# A GNAT acetyltransferase site and the nanobody side chains that face it

## The target surface and the starting interface

The most distinctive residue of this site is an arginine, set among small nonpolar side chains on a helix and flanked by acidic residues. A binder here has to cover a greasy, shallow surface while dealing with charge at its edge. The target is a GNAT family acetyltransferase from Actinomycetes, and the sequence shown may be one domain of it. Enzymes of this family transfer an acetyl group from acetyl-CoA to a substrate.

Target sequence: MAPVIRSAVADDIDHIVGLWHEAGITRPWNDPRKDIERHAAVAADLLLVADDGGRIVGTVMAAYDGHRGWLYYLASASDRRGEGIGRALVDEAEARLVALGCPKVQLMVRPGNEGVFGFYDALGYERFDIGMTGKRLIPD

The binder is a nanobody, a single antibody domain that makes contact mainly through three loops, CDR1, CDR2 and CDR3. Its residues are numbered sequentially along the chain, not by an antibody scheme.

Starting binder sequence: QVQLVESGGALVQPGGSLRLSCAASGFTDNKYVARWYRQAPGKEREWVAGMDRNGSYKSYEDSVKGRFTISRDDARNTVYLQMNSLKPEDTAVYYCNVIDSREYWGQGTQVTVSS

Computed backbone of the complex, before any changes:
Amino acid sequence: MAPVIRSAVADDIDHIVGLWHEAGITRPWNDPRKDIERHAAVAADLLLVADDGGRIVGTVMAAYDGHRGWLYYLASASDRRGEGIGRALVDEAEARLVALGCPKVQLMVRPGNEGVFGFYDALGYERFDIGMTGKRLIPD
Amino acid sequence: QVQLVESGGALVQPGGSLRLSCAASGFTDNKYVARWYRQAPGKEREWVAGMDRNGSYKSYEDSVKGRFTISRDDARNTVYLQMNSLKPEDTAVYYCNVIDSREYWGQGTQVTVSS
């Protein structure tokens, strides 16, 4: 039975954050609960979960800023790798972004996580040779 | 061959309601993202509403939230836009838009809200 892809609800938040810690995708300078809260305020129904009989086995956070779509926090349970959960999550995220009128989706890959490029390559994503720069505006 | 045919456009008084239909045919698997756009005279075409492949996610442009509802009937392969509390500003040609591997457009249906 394939997991159900659906929007996250408030009762999922502890499980989502737990999965993100297990996956090693949290950082001390970004509070994942604040990220979820801020995202929900501007991007209703774009934090997706893969629900297998009440267990959250995957996530993806999608966003659309009026110019580009973005993917953050793609994760799956380590015991469920190879089951296509990530593909199912990204496919639904893309469909929701398209429904919003979003013409293009992209993401950033940290050093040390380059293995994820193979996953996105298989989904038709292109690799860009661009530089990224940023500035923190509000301390977490 | 993929074909989208809109219907239901009419002249209606402010505060009135209309339901637009978009009959879709020629799709291999009927798994498509559906959207509605509109174009007022002298303006560019603008996004109004969208719905994912299974109807579980729906989104709306701010000026129509609470008044318009996008939906689908998979048995009839038809997408709808229910428009309530219509305003003169809603006057436009409304276009059905569908995306699977390609983007498809209908020819549009005229909605006129008289002031």
């Amino acid at each position: 039975m394939a997991p159900v892809i659906r929007s996250a609800v408030a009762d999922d938040i502890d499980h989502i954050v737990g999965l993100w810690h297990e996956a090693g995708i949290t950082r001390p300078w970004n509070d994942p609960r604040k990220d979820i809260e801020r995202h929900a305020a501007v991007a209703a129904d774009l934090l997706l979960v893969a629900d297998d009989g009440g267990r959250i086995v995957g996530t993806v956070m999608a966003a659309y800023d009026g110019h580009r779509g973005w993917l953050y926090y793609l994760a799956s349970a380590s015991d469920r790798r190879g089951e296509g959960i990530g593909r199912a999550l990204v496919d639904e995220a893309e469909a929701r972004l398209v429904a919003l009128g979003c013409p293009k989706v992209q993401l950033m890959v940290r050093p040390g996580n380059e293995g994820v490029f193979g996953f996105y390559d298989a989904l038709g994503y292109e690799r860009f040779d661009i530089g990224m720069t940023g500035k923190r505006l509000i301390p977490d | 061959q993929v074909q989208l045919v809109e219907s239901g456009g009419a002249l209606v008084q402010p505060g009135g309601s209309l339901r637009l239909s978009c009959a879709a045919s020629g799709f291999t698997d009927n798994k498509y993202v559906a959207r509605w756009y509109r174009q007022a005279p002298g303006k560019e075409r603008e996004w109004v509403a969208g719905m994912d492949r299974n109807g579980s996610y729906k989104s709306y442009e701010d000026s129509v939230k609470g008044r318009f509802t996008i939906s689908r009937d998979d048995a009839r392969n038809t997408v709808y836009l229910q428009m309530n509390s219509l305003k003169p500003e809603d006057t436009a040609v409304y276009y059905c838009n569908v995306i699977d591997s390609r983007e498809y457009w209908g020819q549009g249906t005229q909605v006129t809200v008289s002031s």

The arginine is target R96. Around it on the helices lie A95, V98, A99 and L100, with the acidic D91 and E92 nearby; the loop residues A44, D45, L46 and G101 complete the site. In the starting model, binder V33 and R35 from CDR1 meet the helix at A95, V98 and A99, and R35 also hydrogen-bonds to the backbone of V98. Framework residue W47 hydrogen-bonds to the backbone of A99 and lies against L100. CDR2 supplies the broadest contact: Y57 spans D45, L46, R96, A99 and L100, S59 touches L100, and S56 hydrogen-bonds to R96. D52 forms a salt bridge with R96 but sits close to the like-charged E92, while R53 pairs with D91. From CDR3, I99 rests on V98.

Both the structures and the outcomes below come from a prediction model, not from measurement, and real binding may differ. Each trial is compared with the baseline, the best design so far.

## CDR1 against the helix

Trial 1 makes the replacement R35F in the binder. Predicted call: worse. The baseline R35 hydrogen-bonds to the backbone of target V98 and lies against A99. The model does not settle on a placement for F35, so its new contacts cannot be read. A likely reason is that phenylalanine, though large, cannot supply the side-chain hydrogen bond that arginine makes. The baseline stays as it was.

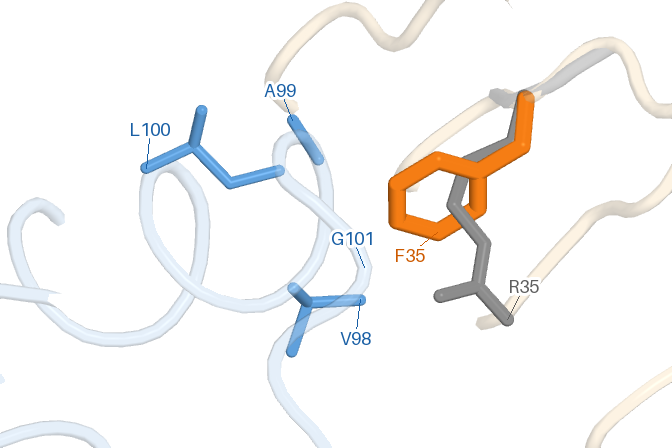
Close-up of R35F laid onto the earlier design's pose, with the old side chain in gray, the new one in orange and target residues V98, A99, L100 and G101 in blue. Each close-up shows one of several predicted models, with close polar atoms joined by dashes; some don't hold up in repeat predictions, and the text doesn't count them.

Trial 2 turns to the neighboring CDR1 contact with V33L. For this variant, the interface with the target is predicted to bind worse. V33 sits against target A95, V98 and A99, and leucine is equally nonpolar but larger. No dependable position emerges for L33. The extra bulk may fit poorly in a space that valine already fills, though the contacts cannot confirm it. The baseline is kept.

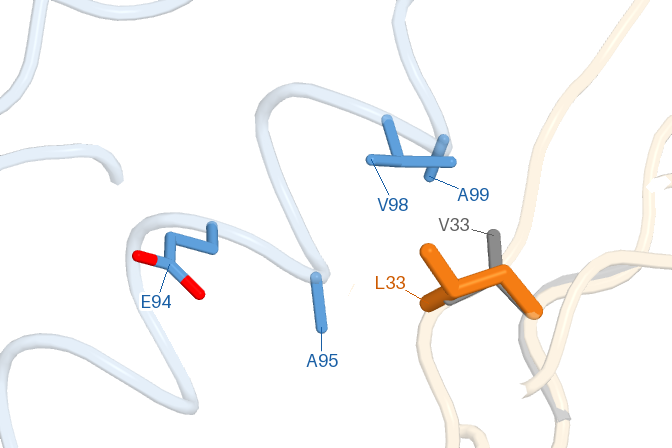
Close-up of V33L laid onto the earlier design's pose, with target residues E94, A95, V98 and A99.

Trial 3 returns to position 35 with R35H. This binder is predicted to underperform the baseline in binding the target. Histidine can form hydrogen bonds, but it is shorter than arginine and less reliably charged. Its placement is uncertain, so whether it still reaches the backbone of V98 is unknown. Together with R35F, the result suggests that neither an aromatic ring nor a shorter polar group replaces the long, charged arginine. The baseline again stands.

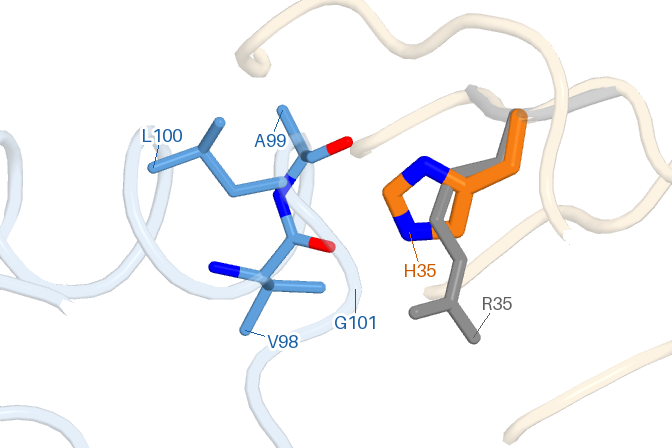
Close-up of R35H laid onto the earlier design's pose, with target residues V98, A99, L100 and G101.

## CDR2 across the helix and loop

Trial 4 combines three CDR2 replacements: D52T, Y57F and S59P. The complex between the target and this variant is predicted to bind more tightly than the baseline. T52 gives up the salt bridge with R96, and also the acid's proximity to E92, but still lies against A95 and R96. F57 retains every contact of Y57 without its hydroxyl. P59 reaches A99 as well as L100, and W47 gains contact with A99 and G101. The added nonpolar contact around A99 may outweigh the lost salt bridge, but the three replacements cannot be credited separately. All three enter the new baseline.

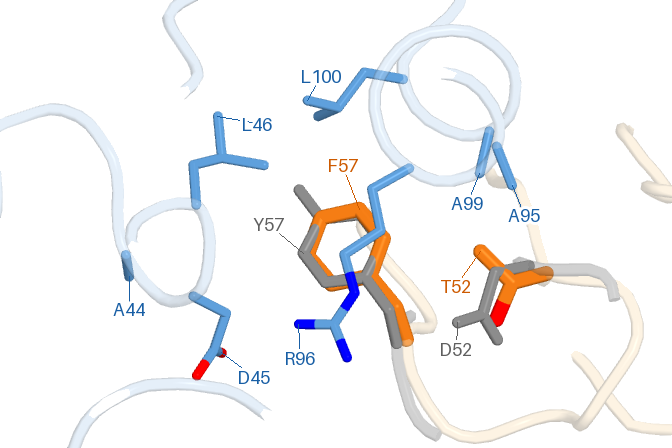
Close-up of Y57F and D52T, with target residues A44, D45, L46, A95, R96, A99 and L100.

Trial 5 changes both CDR1 contacts and the central CDR2 side chain: V33I, R35I and F57I. Predicted call: far worse. In the baseline, V33 covers A95, V98 and A99; R35 hydrogen-bonds to the V98 backbone and lies against V98 and A99; and F57 spans D45, L46, R96, A99 and L100. None of the three isoleucines is placed with confidence. The set removes both a charged side chain and an aromatic one, a plausible source of the loss, but no single replacement can be blamed. The baseline does not change.

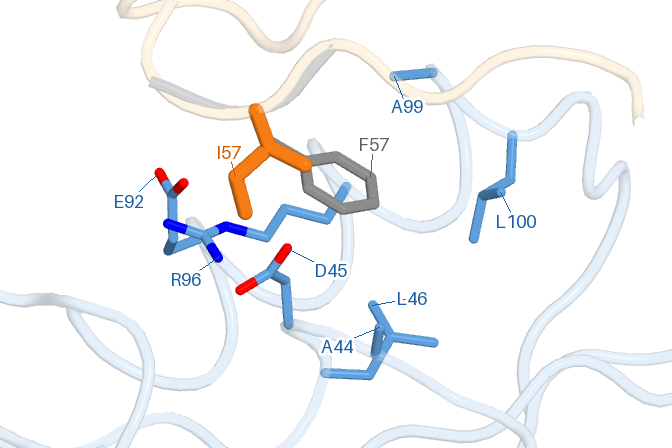
Close-up of F57I laid onto the earlier design's pose, with target residues A44, D45, L46, E92, R96, A99 and L100.

## The outer part of CDR3 and the center of CDR2

Trial 6 moves to CDR3 with S101K. For this variant, the interface with the target is predicted to bind about as well as the baseline's. Neither S101 nor K101 makes a lasting contact with the target, which fits the small effect. Elsewhere, S56 gains a hydrogen bond to target E92, without a visible benefit in the outcome. The replacement is not carried forward at this point.

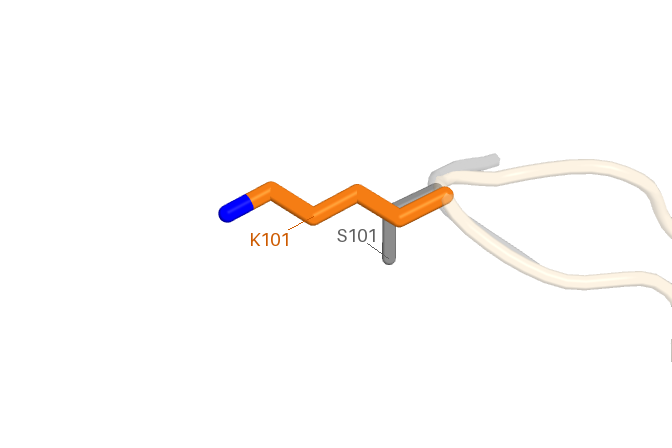
Close-up of S101K, with no target residue close enough to be drawn.

Trial 7 combines S101K with N54D in CDR2 and R102G in CDR3. This binder is predicted to outperform the baseline. The contacts do not explain why: N54 only grazes E92, D54 has no lasting contact, and positions 101 and 102 are clear of the target before and after. Since S101K alone makes about no difference, the gain probably involves N54D, R102G or the combination, and the trial cannot say which. All three replacements join the baseline.

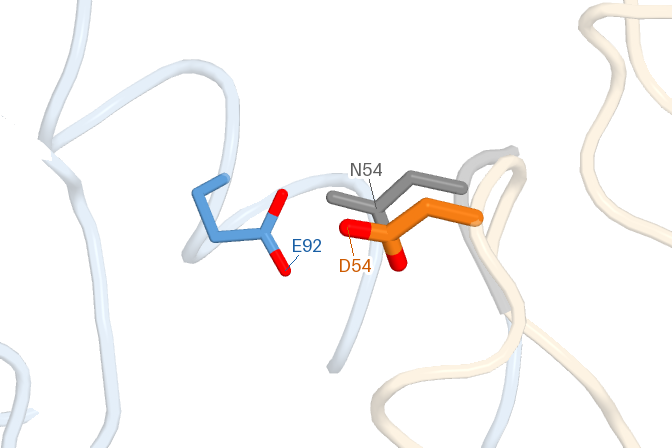
Close-up of N54D, with target residue E92.

Trial 8 tests the center of CDR2 alone, with F57M. The complex between the target and this variant is predicted to bind far less tightly than the baseline. F57 lies across D45, L46, R96, A99 and L100, whereas the model gives no trustworthy position for M57. Methionine is nonpolar and fairly large, so the result suggests that the aromatic ring itself matters here. F57 remains in the baseline.

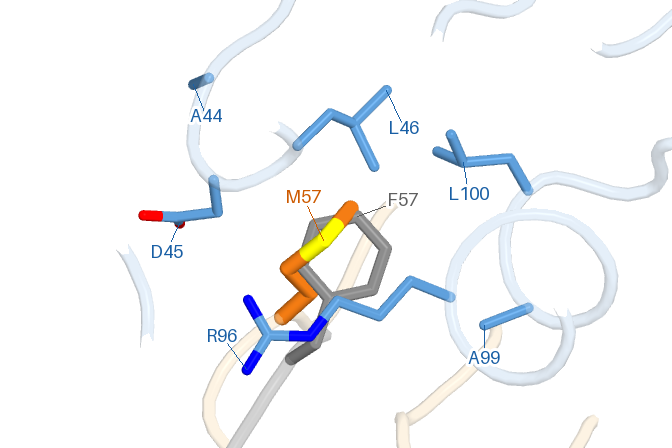
Close-up of F57M, with target residues A44, D45, L46, R96, A99 and L100.

## CDR3 beside V98

Trial 9 makes the replacement I99Y. Predicted call: better. Both I99 and Y99 rest on target V98, so the gain does not come from reaching a new residue. Tyrosine's larger aromatic side chain may simply cover V98 more fully. Y99 is carried forward in the new baseline.

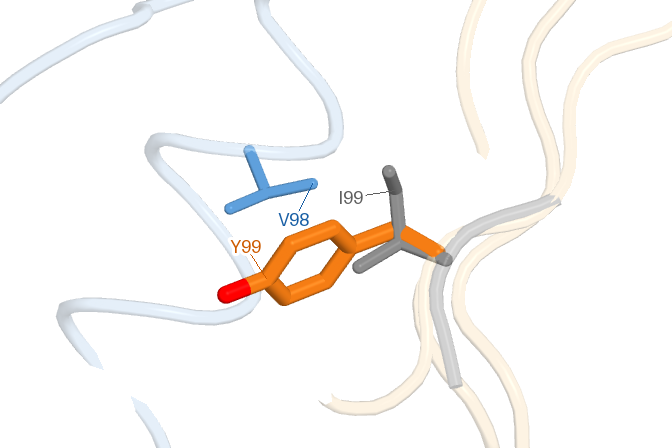
Close-up of I99Y, with target residue V98.

## CDR2 and its surroundings

Trial 10 replaces three CDR2 residues at once: T52V, S56K and F57Q. For this variant, the interface with the target is predicted to bind far worse. In the baseline, T52 lies against A95 and R96, S56 lightly touches E92 and R96, and F57 makes its broad contact. None of the new side chains has a reliable placement. Losing the aromatic ring at 57 is a likely contributor, in line with F57M, but the effects of V52 and K56 remain unresolved. The baseline is retained.

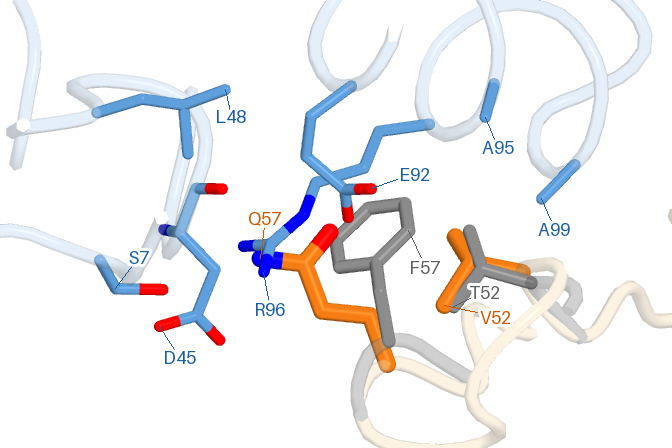
Close-up of F57Q and T52V laid onto the earlier design's pose, with target residues S7, D45, L48, E92, A95, R96 and A99.

Trial 11 tests G50M, at the start of CDR2. This binder is predicted to fall far short of the baseline in binding the target. G50 has no side chain beyond hydrogen and only grazes target A99. Methionine introduces a long side chain at this close approach, and the model cannot place it confidently. Crowding is the simplest inference. G50 stays in the baseline.

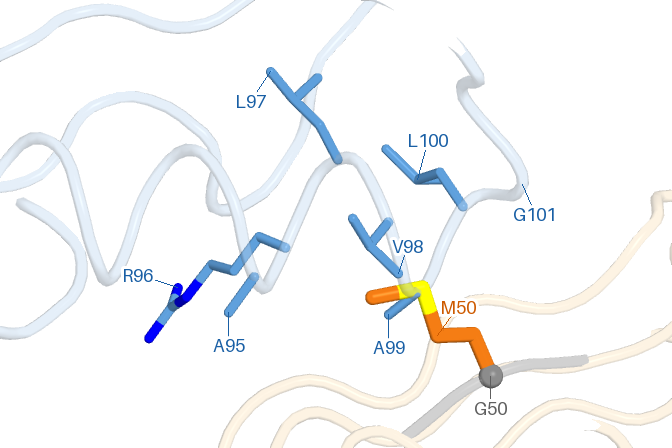
Close-up of G50M laid onto the earlier design's pose, with target residues A95, R96, L97, V98, A99, L100 and G101.

Trial 12 combines K31R in CDR1 with F57Y and P59S in CDR2. The complex between the target and this variant is predicted to bind far less tightly than the baseline. Neither K31 nor R31 has a lasting target contact. Y57 keeps all the contacts of F57, while S59 gains a hydrogen bond to the A99 backbone but no longer lies against A99, keeping only its contact with L100. The added hydroxyls may suit this largely nonpolar patch poorly, though the contacts alone do not account for so large a loss, and the replacements are not separated. The baseline is unchanged.

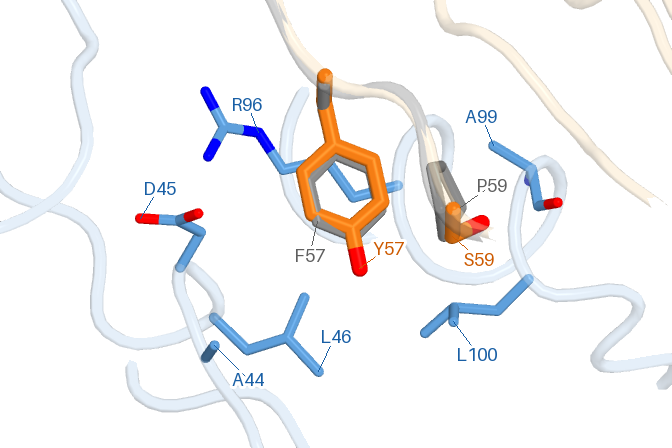
Close-up of F57Y and P59S, with target residues A44, D45, L46, R96, A99 and L100.

Trial 13 keeps F57 but introduces T52Y, S56Q and P59I. Predicted call: far worse. The baseline T52 touches A95 and R96, S56 brushes E92 and R96, and P59 rests on A99 and L100. No dependable position is found for any replacement. All three new side chains are larger, so crowding is possible, but the trial does not show where it would arise. The baseline holds.

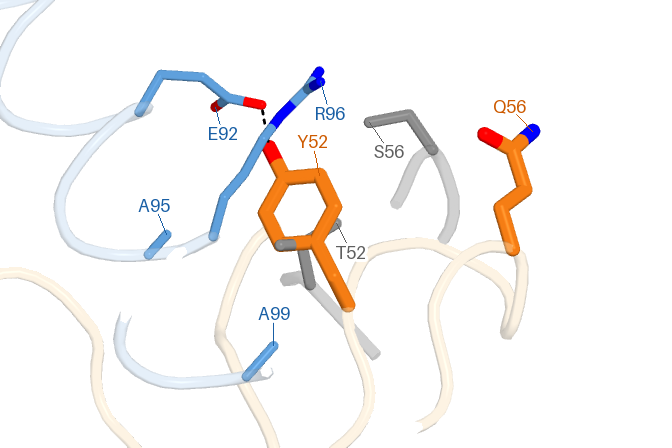
Close-up of T52Y and S56Q, with target residues E92, A95, R96 and A99.

Trial 14 combines T52S, F57Y and P59S. For this variant, the interface with the target is predicted to bind far worse. S52 touches E92, R96 and A99 only lightly, where T52 lies firmly against A95 and R96. Y57 again matches the contacts of F57, and S59 keeps L100 but loses A99. Reduced nonpolar contact at 52 and 59 may contribute, though no replacement is isolated. None is carried forward.

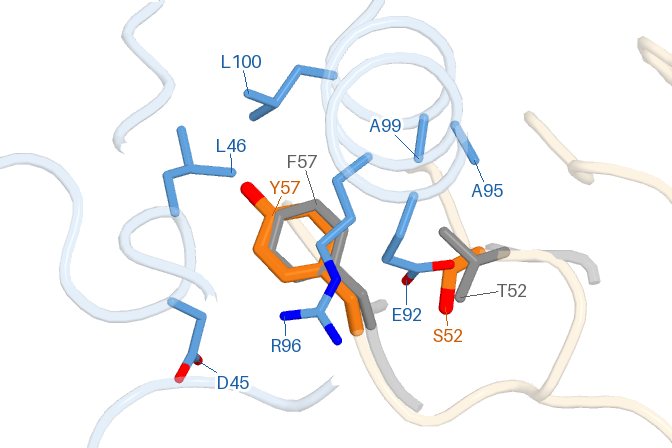
Close-up of F57Y and T52S, with target residues D45, L46, E92, A95, R96, A99 and L100.

## CDR3, CDR2 and CDR1 revisited

Trial 15 replaces the CDR3 tyrosine with asparagine, Y99N. This binder is predicted to underperform the baseline. N99 still meets V98, but it is smaller, polar and not aromatic, so it probably covers that nonpolar side chain less well. The hydrogen bond from R35 to the V98 backbone also disappears in this model. Y99 stays in the baseline.

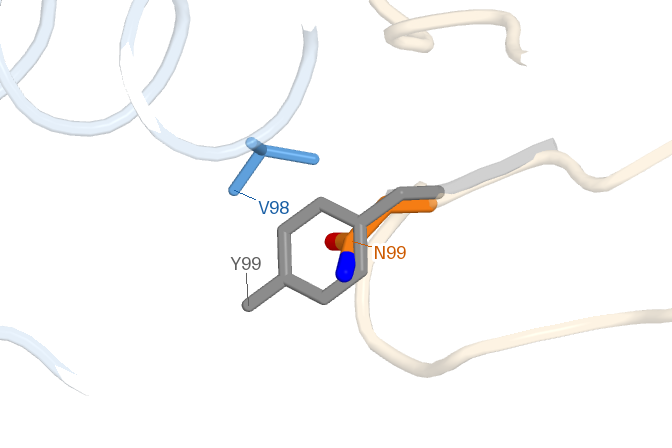
Close-up of Y99N, with target residue V98.

Trial 16 tests G50I. The complex between the target and this variant is predicted to bind far less tightly than the baseline. As with methionine, isoleucine puts a bulky side chain where glycine only grazes A99, and its placement is uncertain. Two differently shaped nonpolar side chains now give the same large loss, which supports the inference of limited space. G50 is retained.

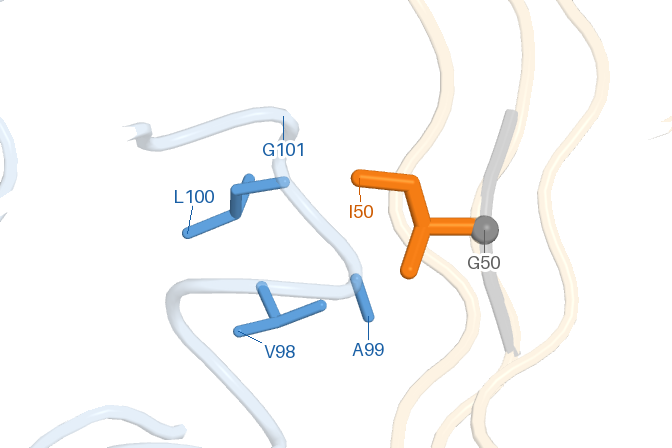
Close-up of G50I laid onto the earlier design's pose, with target residues V98, A99, L100 and G101.

Trial 17 makes the replacement R53K. Predicted call: about no difference. The salt bridge between R53 and D91 in the starting model has already weakened to a light touch on D91 and A95 in the baseline, and K53 has no lasting contact at all. Both residues are positively charged, and so little contact is at stake that a small effect is unsurprising. R53 remains in the baseline.

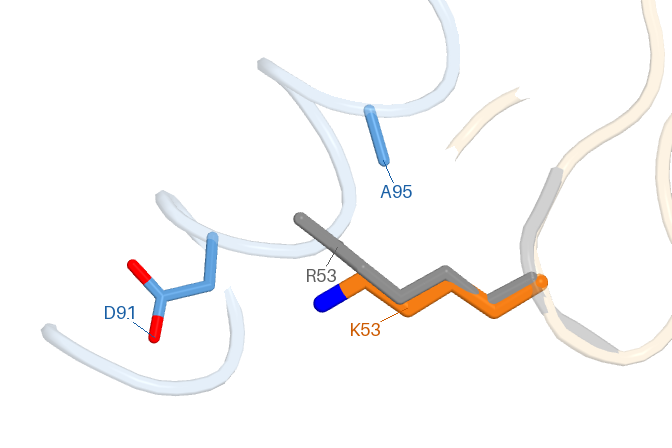
Close-up of R53K, with target residues D91 and A95.

Trial 18 combines V33A in CDR1 with F57Y and P59S in CDR2. For this variant, the interface with the target is predicted to bind far worse. A33 only skims V98, where V33 covers A95, V98 and A99. Y57 loses L46 and L100, S59 barely meets L100, and W47 loses A99 and G101, although R35 gains contact with G101. The smaller alanine probably leaves part of the helix uncovered, but the three effects cannot be separated. The baseline does not change.

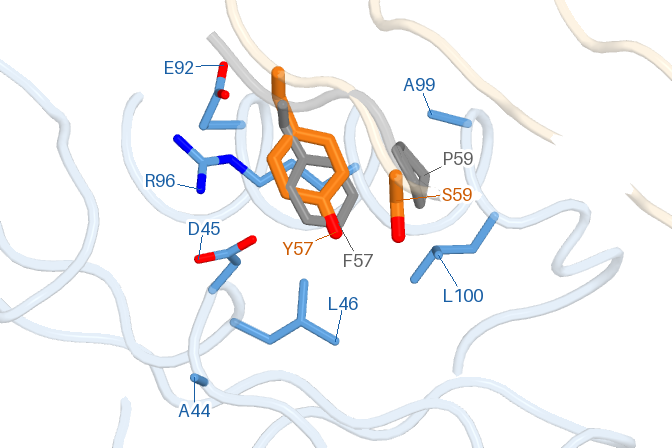
Close-up of F57Y and P59S, with target residues A44, D45, L46, E92, R96, A99 and L100.

## The resulting interface

The best design overall is the baseline that emerges from trial 9. It carries D52T, N54D, Y57F, S59P, I99Y, S101K and R102G, and is predicted to bind far better than the starting binder. Confidence in its modelled interface is moderate.

Best binder sequence: QVQLVESGGALVQPGGSLRLSCAASGFTDNKYVARWYRQAPGKEREWVAGMTRDGSFKPYEDSVKGRFTISRDDARNTVYLQMNSLKPEDTAVYYCNVYDKGEYWGQGTQVTVSS

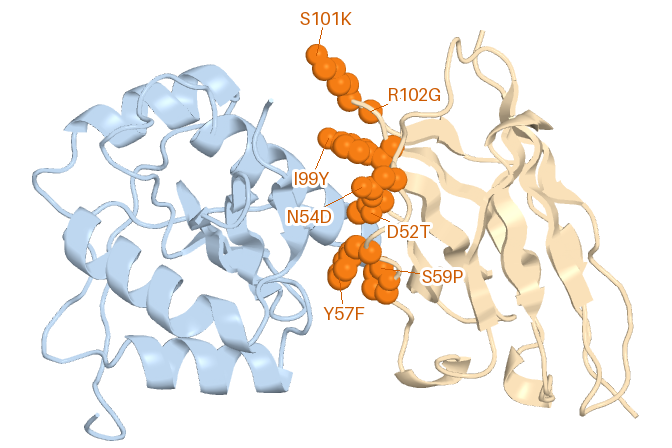
The whole complex, with the target in pale blue, the binder in pale orange and the side chains that differ from the start as orange spheres.

## What this target wants from a binder

The predictions favor a closely fitted, largely nonpolar interface over the A95, V98, A99 and L100 surface, with a few well-placed polar contacts. At binder position 57, they favor phenylalanine. Methionine alone is far worse, and isoleucine and glutamine fail in combinations. Tyrosine is present in the weaker starting design and in three poor combinations, but never tested alone, so the cost of its hydroxyl remains uncertain.

Position 33 favors valine: leucine is worse, while isoleucine and alanine appear only in failed combinations. Position 35 favors arginine, which joins contact with the helix to a hydrogen bond with the V98 backbone; phenylalanine and histidine are both worse. Position 50 favors glycine, and bulky side chains there are best avoided. Position 99 favors tyrosine against V98, over both isoleucine and asparagine.

Threonine at 52 and proline at 59 belong to the best design, but their separate contributions are unknown, as every alternative was tried in company. W47 was never replaced, yet its contacts with A99, L100 and G101 make it worth keeping. Position 53 tolerates either arginine or lysine, and position 101 either serine or lysine.

Charge calls for caution. The salt bridge from D52 to R96 can be given up within a better combination, yet D54 also belongs to the best design despite lying close to the like-charged E92. The predictions therefore offer no simple charge rule, and they favor protecting the nonpolar fit before adding new polar contacts.